The target is a YbaB/EbfC family DNA-binding protein from Actinomadura, and the sequence used may be a single domain of it. The site is mostly helical, drawn from stretches near both ends of the chain, and mixes nonpolar side chains with charged ones.

Target sequence: MEDSTVAQGLDQLYRLKEAIKDIAKNPYVATSSDGLIKVSAVASGQVVDININPRVYRNPDSVGLASTILQTLNQAIAGATAMQLESLERASGGLAGSFQELLQSAAAVAEELMDEADDMWRQE

The starting design is a 65-residue minibinder built on three helices: MREELEKLFERLFRGGRLSRRSVRLAGYVVQIVEQFPPDDLSPDEEREFIDVAEDILREIVRAFN

Predicted starting complex, target first:
């Protein structure tokens, strides 16, 4: 009976670990405004795929194509970290009820540790 | 359990600033681990929880910080 409770807690942690790993590995896809360029990037910022629709050859424009690829690359890299983290946080909404208080506590501890590194006048 | 999580947090984050996304994700890990009070765990079980929590926090810092 107690083993099943421990197993449930470990299972929750392993599920969270796998979700974080999947978000870190799964690409975010950015699409150009004309829909012809798609760029995929992972949360590390690494670009893993560029797809160019053959329709770009109907209106050849190498300068415009290079500009669109560059813009789409930057969108993919920026989006991979921000939106994947926000999606994980929202998907974990069942745990988010007291999350903000825990986050404030963790942030407060981090700030205190940084202040202590500056050698306060007394150690209290 | 809370004391061990605070020690882990200090080890992982003392050397640098945390991004907002890293702090958000770290809070989820702490909340999950705190659902299991330390007096419900053997020392070996507590160590396993702390080890998994450390793996998650290190992955957060590596991937999202």
């Amino acid at each position: 009976m107690e083993d099943s409770t421990v197993a449930q807690g470990l299972d929750q942690l392993y599920r969270l670990k796998e979700a974080i790993k999947d978000i870190a590995k799964n690409p975010y896809v950015a699409t150009s405004s004309d829909g012809l360029i798609k760029v995929s990037a992972v949360a590390s910022g690494q670009v893993v795929d560029i797809n160019i629709n053959p329709r770009v050859y109907r209106n050849p424009d190498s300068v415009g194509l290079a500009s669109t690829i560059l813009q789409t690359l930057n969108q993919a890299i920026a989006g991979a970290t921000a939106m994947q983290l926000e999606s994980l946080e929202r998907a974990s909404g069942g745990l988010a009820g007291s999350f903000q208080e825990l986050l404030q506590s963790a942030a407060a501890v981090a700030e205190e540790l940084m202040d202590e590194a500056d050698d306060m006048w007394r150690q209290e | 359990m809370r004391e061990e999580l605070e020690k882990l947090f200090e080890r992982l984050f003392r050397g640098g600033r945390l991004s907002r996304r890293s702090v958000r994700l770290a809070g989820y890990v702490v909340q999950i681990v705190e659902q299991f009070p330390p007096d419900d765990l053997s020392p070996d079980e507590e160590r396993e929880f702390i080890d998994v929590a450390e793996d998650i926090l290190r992955e957060i810092v590596r991937a999202f910080n």

The structures and effects here are all computational, with a prediction rather than an assay deciding each outcome. Every substitution is in the binder, and each mutant is made from the best design so far. The starting design has no reliable placement on the target, so its residues have no assignable contacts.

Phe9Asn replaces an aromatic residue in the first helix with a small amide. It may leave the binder about as potent as the starting design, by prediction. The mutant also lacks a reliable placement and is set aside.

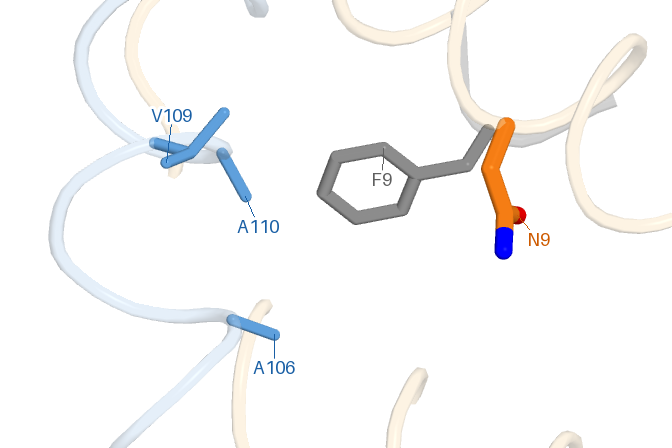
Phe9Asn near target Ala106, Val109 and Ala110, with the old side chain gray, the new one orange and target residues blue. Dashes in these pictures mark polar contacts in a single prediction; some don't hold up in repeat predictions, and the text doesn't count them.

Gly27Leu and Tyr28Asp in the second helix come with Glu48Tyr in the third. Predicted affinity stands below that of the starting design, and the set is dropped. No dependable pose emerges to explain the loss.

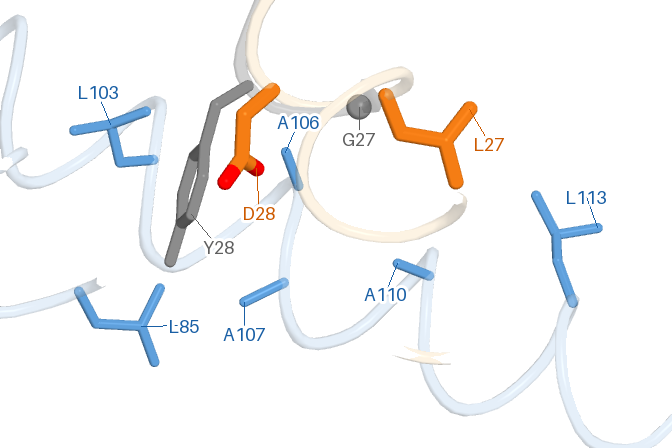
Tyr28Asp and Gly27Leu, with the old binder laid onto the new pose, near target Leu103, Ala106, Ala107 and Ala110.

The next mutant combines two loop substitutions, Arg14Gly and Phe36Tyr, with Gln31Glu in the second helix. Versus the starting design, it is predicted to bind about equally well. Its position remains uncertain, and it is not kept.

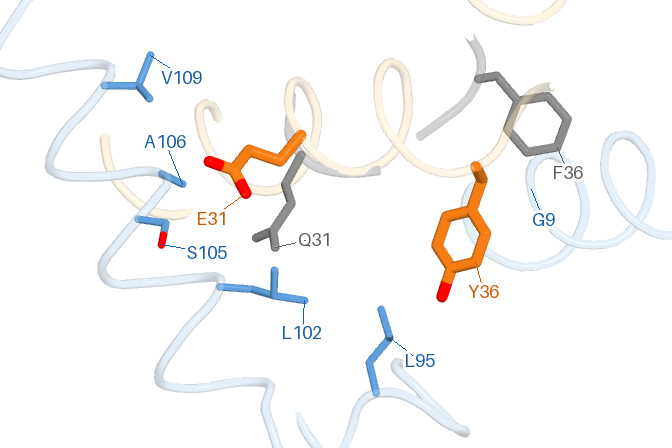
Gln31Glu and Phe36Tyr, with the old binder laid onto the new pose, near target Gly9, Leu102, Ala106 and Val109.

Glu59Asp shortens an acidic side chain in the third helix. Modelled potency is essentially unchanged, as is the uncertainty over where the binder sits. Glu59 stays.

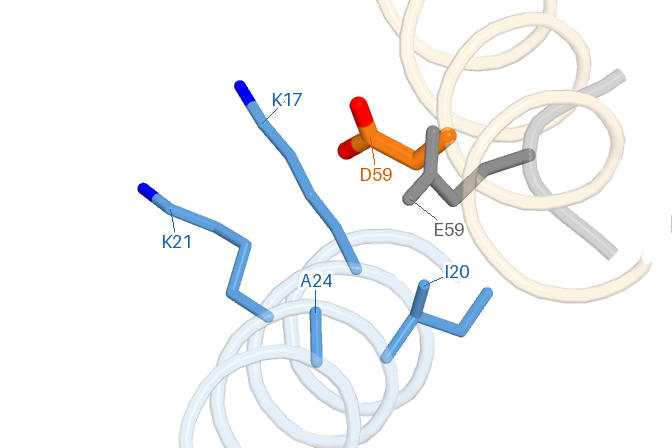
Glu59Asp near target Lys17, Ile20, Lys21 and Ala24.

Arg21Val and Arg24Phe exchange positive charges in the second helix for nonpolar groups, while Ile56Gln makes the third helix more polar. Computed affinity falls below the starting design's, and the set is discarded. Without a trustworthy pose, the cause is unclear.

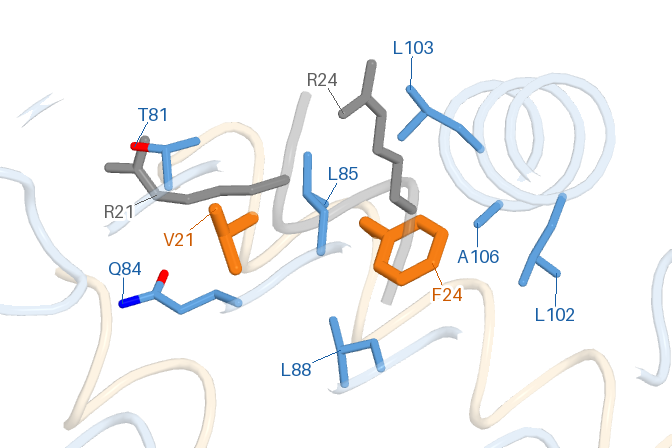
Arg24Phe and Arg21Val near target Gln84, Leu85, Leu88 and Leu103.

Phe9Trp and Val29Tyr put larger aromatic groups into the first and second helices. The pair is expected to bind worse than the starting design and is dropped. Crowding is conceivable, but there are no dependable contacts to show it.

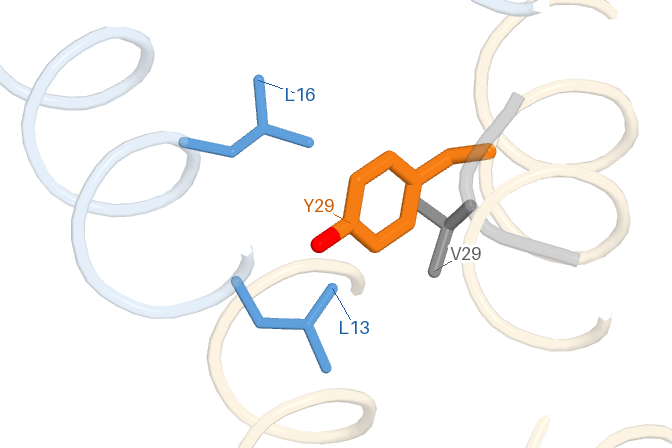
Val29Tyr, with the old binder laid onto the new pose, near target Leu13 and Leu16.

Phe36Met puts a flexible side chain in a loop, while Glu45Gln and Glu48Gln neutralize acids in the third helix. Predictions leave the binder about equally potent and still unplaced, so the starting design stands.

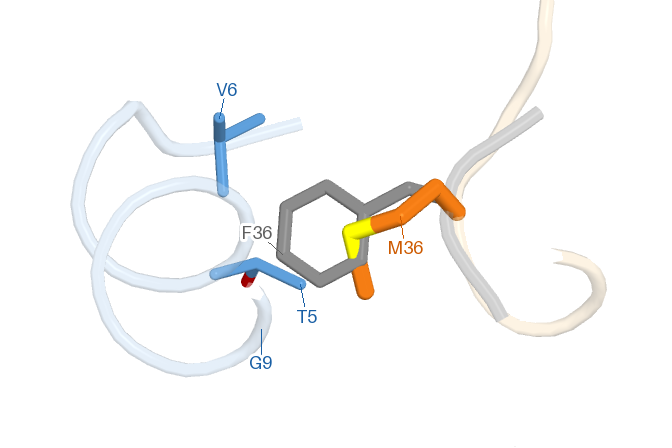
Phe36Met, with the old binder laid onto the new pose, near target Thr5, Val6 and Gly9.

Glu10Lys reverses a charge in the first helix, Arg14Leu removes one from the following loop, and Ala63Val enlarges a residue in the third helix. Predicted affinity rises above the starting design's, making this the best design so far. The complex now has a credible pose: binder Lys10 rests against target Leu113, Leu14 grazes target Ala117, and Val63 meets target Ile20 and Ala24. Valine's branched side chain plausibly covers that nonpolar patch better than alanine could, though no substitution can be credited alone.

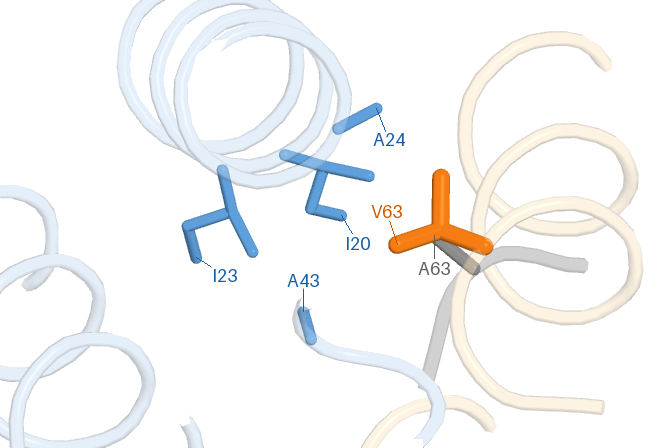
Ala63Val near target Ile20, Ile23, Ala24 and Ala43.

Phe13Ile changes a first-helix residue lying against target Ala110 and Met114. Versus the best design so far, it is computed to bind about equally well and is not adopted. Ile13 contacts target Leu113 instead. Binder Val23 picks up target Ala110 and binder Glu59 reaches target Ile20, while binder Tyr28 loses a hydrogen bond to target Gln12. These gains and losses may simply cancel.

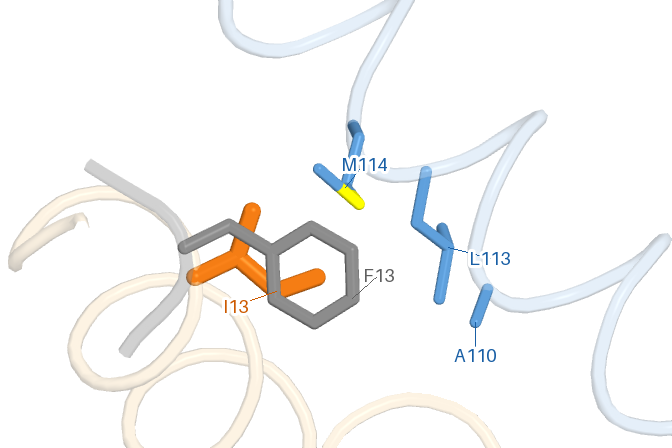
Phe13Ile near target Ala110, Leu113 and Met114.

Arg24Gln removes a charge from a second-helix residue that leans on target Leu103. The model suggests a more potent binder, and the substitution is carried forward. Gln24 keeps the same partner, but the first helix makes new contacts: binder Arg2 lies against target Leu113 and forms a salt bridge with Glu116, and binder Phe9 reaches target Met114. Binder Lys10 leaves target Leu113, and binder Leu41 leaves target Val6. A shorter, neutral side chain may sit more easily beside leucine and let the binder settle differently.

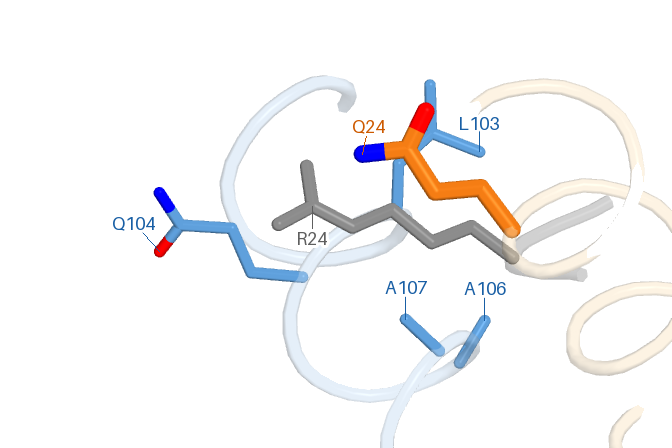
Arg24Gln near target Leu103, Gln104, Ala106 and Ala107.

Phe49Ile alters a third-helix residue whose ring covers target Val6, Gly9, Leu10 and Leu13. Modelled affinity stands above that of the best design so far, and Ile49 is kept. It touches only target Leu10, but binder Phe36 now reaches target Leu10 and Leu13, and binder Pro37 meets target Val6. Binder Phe36 gives up target Thr5, and binder Ile32 gives up target Gly9. The likely explanation is that a smaller residue makes room for the loop to fit this nonpolar surface.

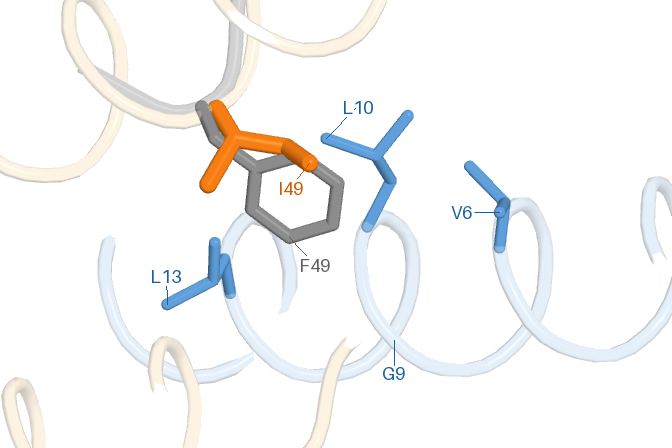
Phe49Ile near target Val6, Gly9, Leu10 and Leu13.

Val23Ala and Val30Thr both fall in the second helix, where Val23 touches target Ala107 and Met114, and Val30 touches target Val109 and Leu113. Versus the best design so far, the pair is predicted to bind worse, so both valines stay. Ala23 retains only target Ala107, with binder Phe13 taking up Met114, and binder Arg21 loses target Leu85. Thr30 keeps its partners but brings a hydroxyl to a greasy surface. Either the lost bulk or the added polarity could be responsible.

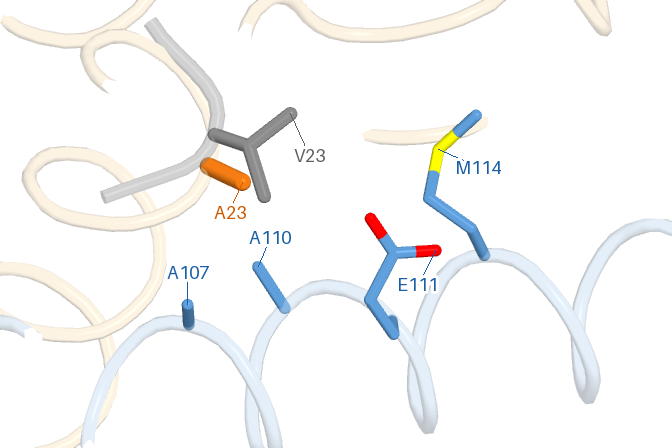
Val23Ala near target Ala107, Ala110, Glu111 and Met114.

Pro37Leu replaces the loop proline that sits against target Thr5 and Val6. The computed effect is a less potent binder, and proline is retained. Leu37 finds no lasting partner. Binder Phe36 slips from target Leu10 and Leu13 back to Thr5, binder Ile32 returns to target Gly9, and binder Leu41 loses its renewed contact with target Val6. This largely reverses the rearrangement seen with Phe49Ile, suggesting that proline's constrained backbone holds the loop in place.

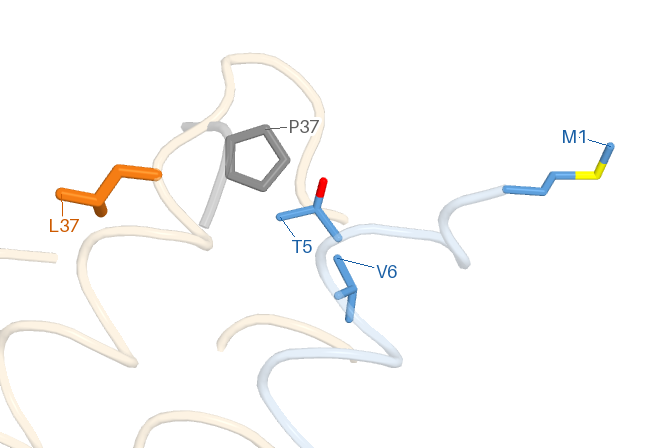
Pro37Leu near target Met1, Thr5 and Val6.

Arg2Phe changes the first-helix residue that lies along target Leu113 and pairs with Glu116. Predicted affinity stands far below that of the best design so far, and the mutant is rejected. Phe2 makes no persistent contact. Binder Glu6 also loses target Leu113 and Met120, and binder Lys10 loses target Trp121. Arginine offers both a hydrocarbon stem and a charged tip, and a ring that cannot form the salt bridge probably leaves this helix poorly anchored.

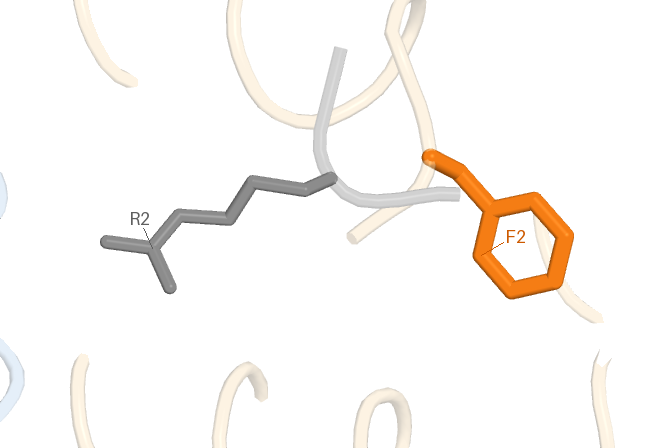
Arg2Phe, with the old binder laid onto the new pose and no target residue close enough to be drawn.

Lys10Ala trims a first-helix side chain resting on target Trp121. The mutant is expected to bind about as well as the best design so far, which keeps its lysine. Ala10 only brushes target Ala117 and Met120, while binder Glu6 trades target Met120 for Glu116. The contact between lysine and tryptophan therefore appears dispensable.

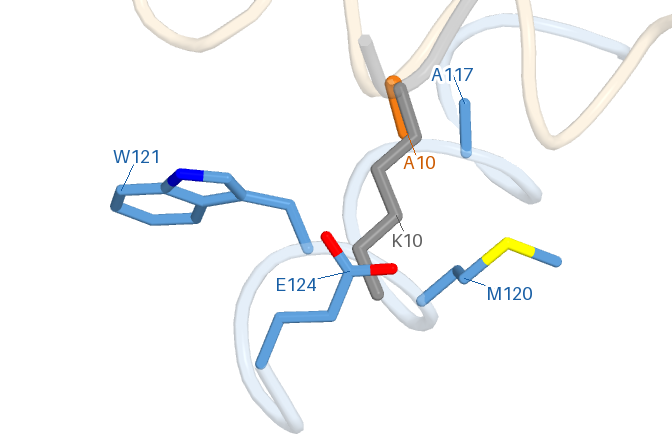
Lys10Ala near target Ala117, Met120, Trp121 and Glu124.

Glu59Gln neutralizes a third-helix residue that just reaches target Ile20, and Asn65Tyr enlarges the last residue, which has no steady partner. Together they may render the binder far less potent, according to the model, and neither is kept. Gln59 skims target Lys17, Ile20 and Lys21, while Tyr65 remains unengaged. Binder Arg2 loses target Leu113 and Glu116, and binder Glu6 loses target Met120. New contacts from binder Lys10 to target Glu116, including a salt bridge, and from binder Val23 to target Ala110 evidently do not compensate. Removing an acid near the target's lysines may matter, but the local contacts do not explain the distant shift.

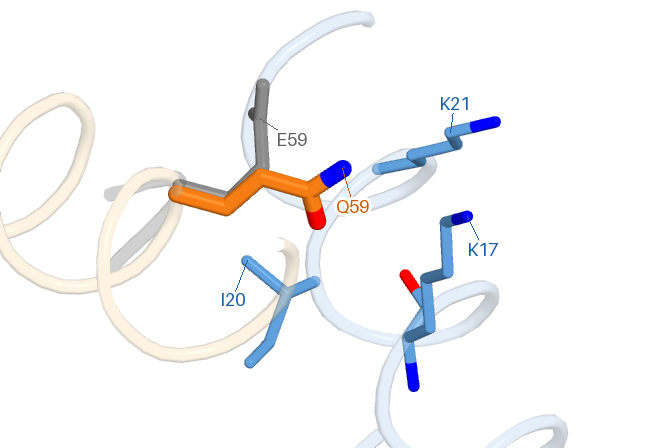
Glu59Gln near target Lys17, Ile20 and Lys21.

Glu45Arg, Ile56Leu and Phe64Leu all lie in the third helix. Glu45 touches target Val6; Ile56 touches target Leu13, Leu16 and Lys17; and Phe64 spans target Ile20, Ile23, Ala43 and Gln84. Computed affinity is below that of the best design so far, so the set is dropped. Arg45 moves to target Leu10, Leu56 keeps the same partners, and Leu64 holds only target Ala43. Binder Glu6 loses target Met120. The missing ring's broad coverage is the most visible likely cost, though it is not tested alone.

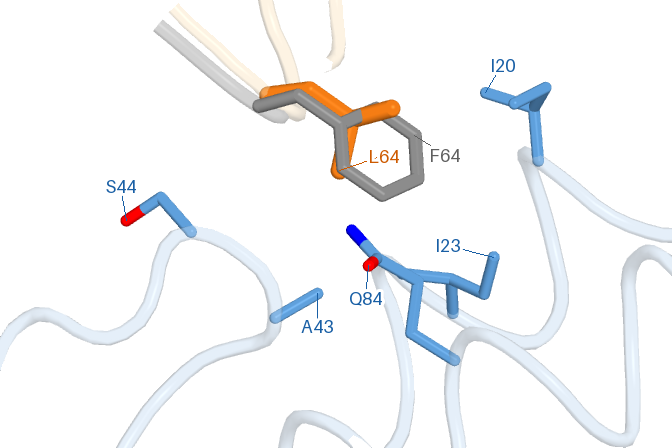
Phe64Leu near target Ile20, Ile23, Ala43, Ser44 and Gln84.

Gln31Ile changes a second-helix residue facing target Ala106 and Val109, and Val52Leu a third-helix residue facing target Leu13 and Tyr14. Versus the best design so far, the pair is predicted to bind better, and both are kept. Each retains its partners, while binder Ile49 loses target Leu10. Isoleucine probably suits its nonpolar neighbors better than an amide does, and leucine may fill its space more fully, but their contributions cannot be separated.

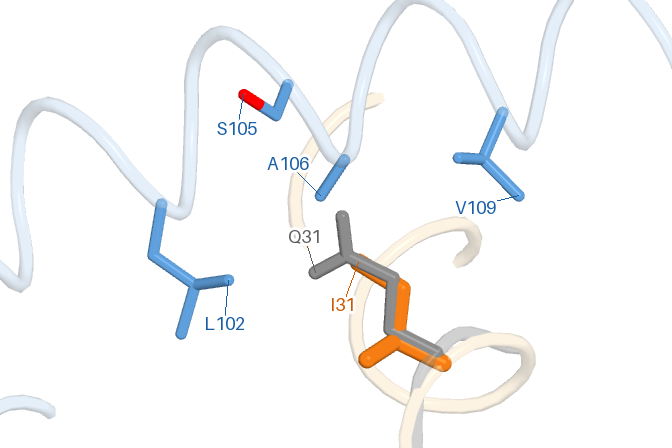
Gln31Ile near target Leu102, Ser105, Ala106 and Val109.

This last mutant is the best overall, carrying Glu10Lys, Arg14Leu, Arg24Gln, Gln31Ile, Phe49Ile, Val52Leu and Ala63Val. It is predicted to bind far better than the starting design, with a confidently modelled interface.

Final sequence: MREELEKLFKRLFLGGRLSRRSVQLAGYVVIIVEQFPPDDLSPDEEREIIDLAEDILREIVRVFN

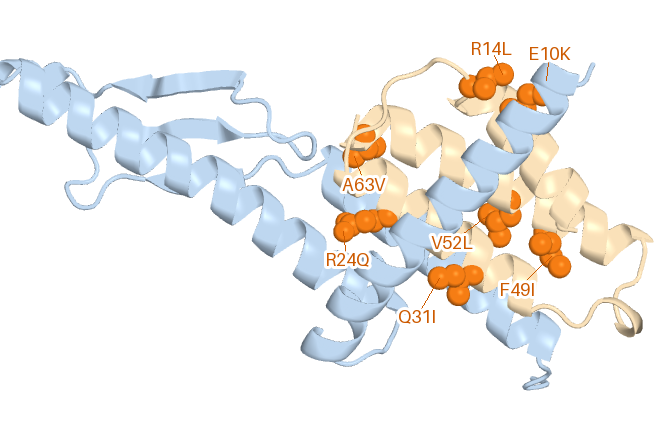
The whole final complex, with the target pale blue, the binder pale orange and side chains that differ from the start as orange spheres.

The predictions favor broad nonpolar coverage of both ends of this target. Along its N-terminal stretch, from Val6 to Ala24, that means binder Phe36 held beside Pro37, aliphatic residues at 52, 56, 60 and 63, and an aromatic ring at 64. Binder position 49 does better with isoleucine than with phenylalanine, apparently by leaving the loop room. Against target Ala106, Ala107, Val109, Leu113 and Met114, the preference is for branched nonpolar residues at binder positions 23, 30 and 31, with neutral glutamine preferred to arginine at 24, beside target Leu103. Several of these preferences rest on grouped substitutions or on modelled contacts alone.

Among polar contacts, binder Arg2 paired with target Glu116 has the strongest support, since both large predicted losses coincide with its disruption. The final model also pairs binder Asp55 with target Lys17 and shows hydrogen bonds from binder Arg20, Arg21 and Glu48 to target Gln104, Gln84 and Tyr14, respectively, none tested singly. Binder positions 10 and 13 appear more tolerant. The predictions argue against replacing Arg2 with an aromatic, giving up Pro37, thinning or polarizing the nonpolar face, and combining Glu59Gln with Asn65Tyr.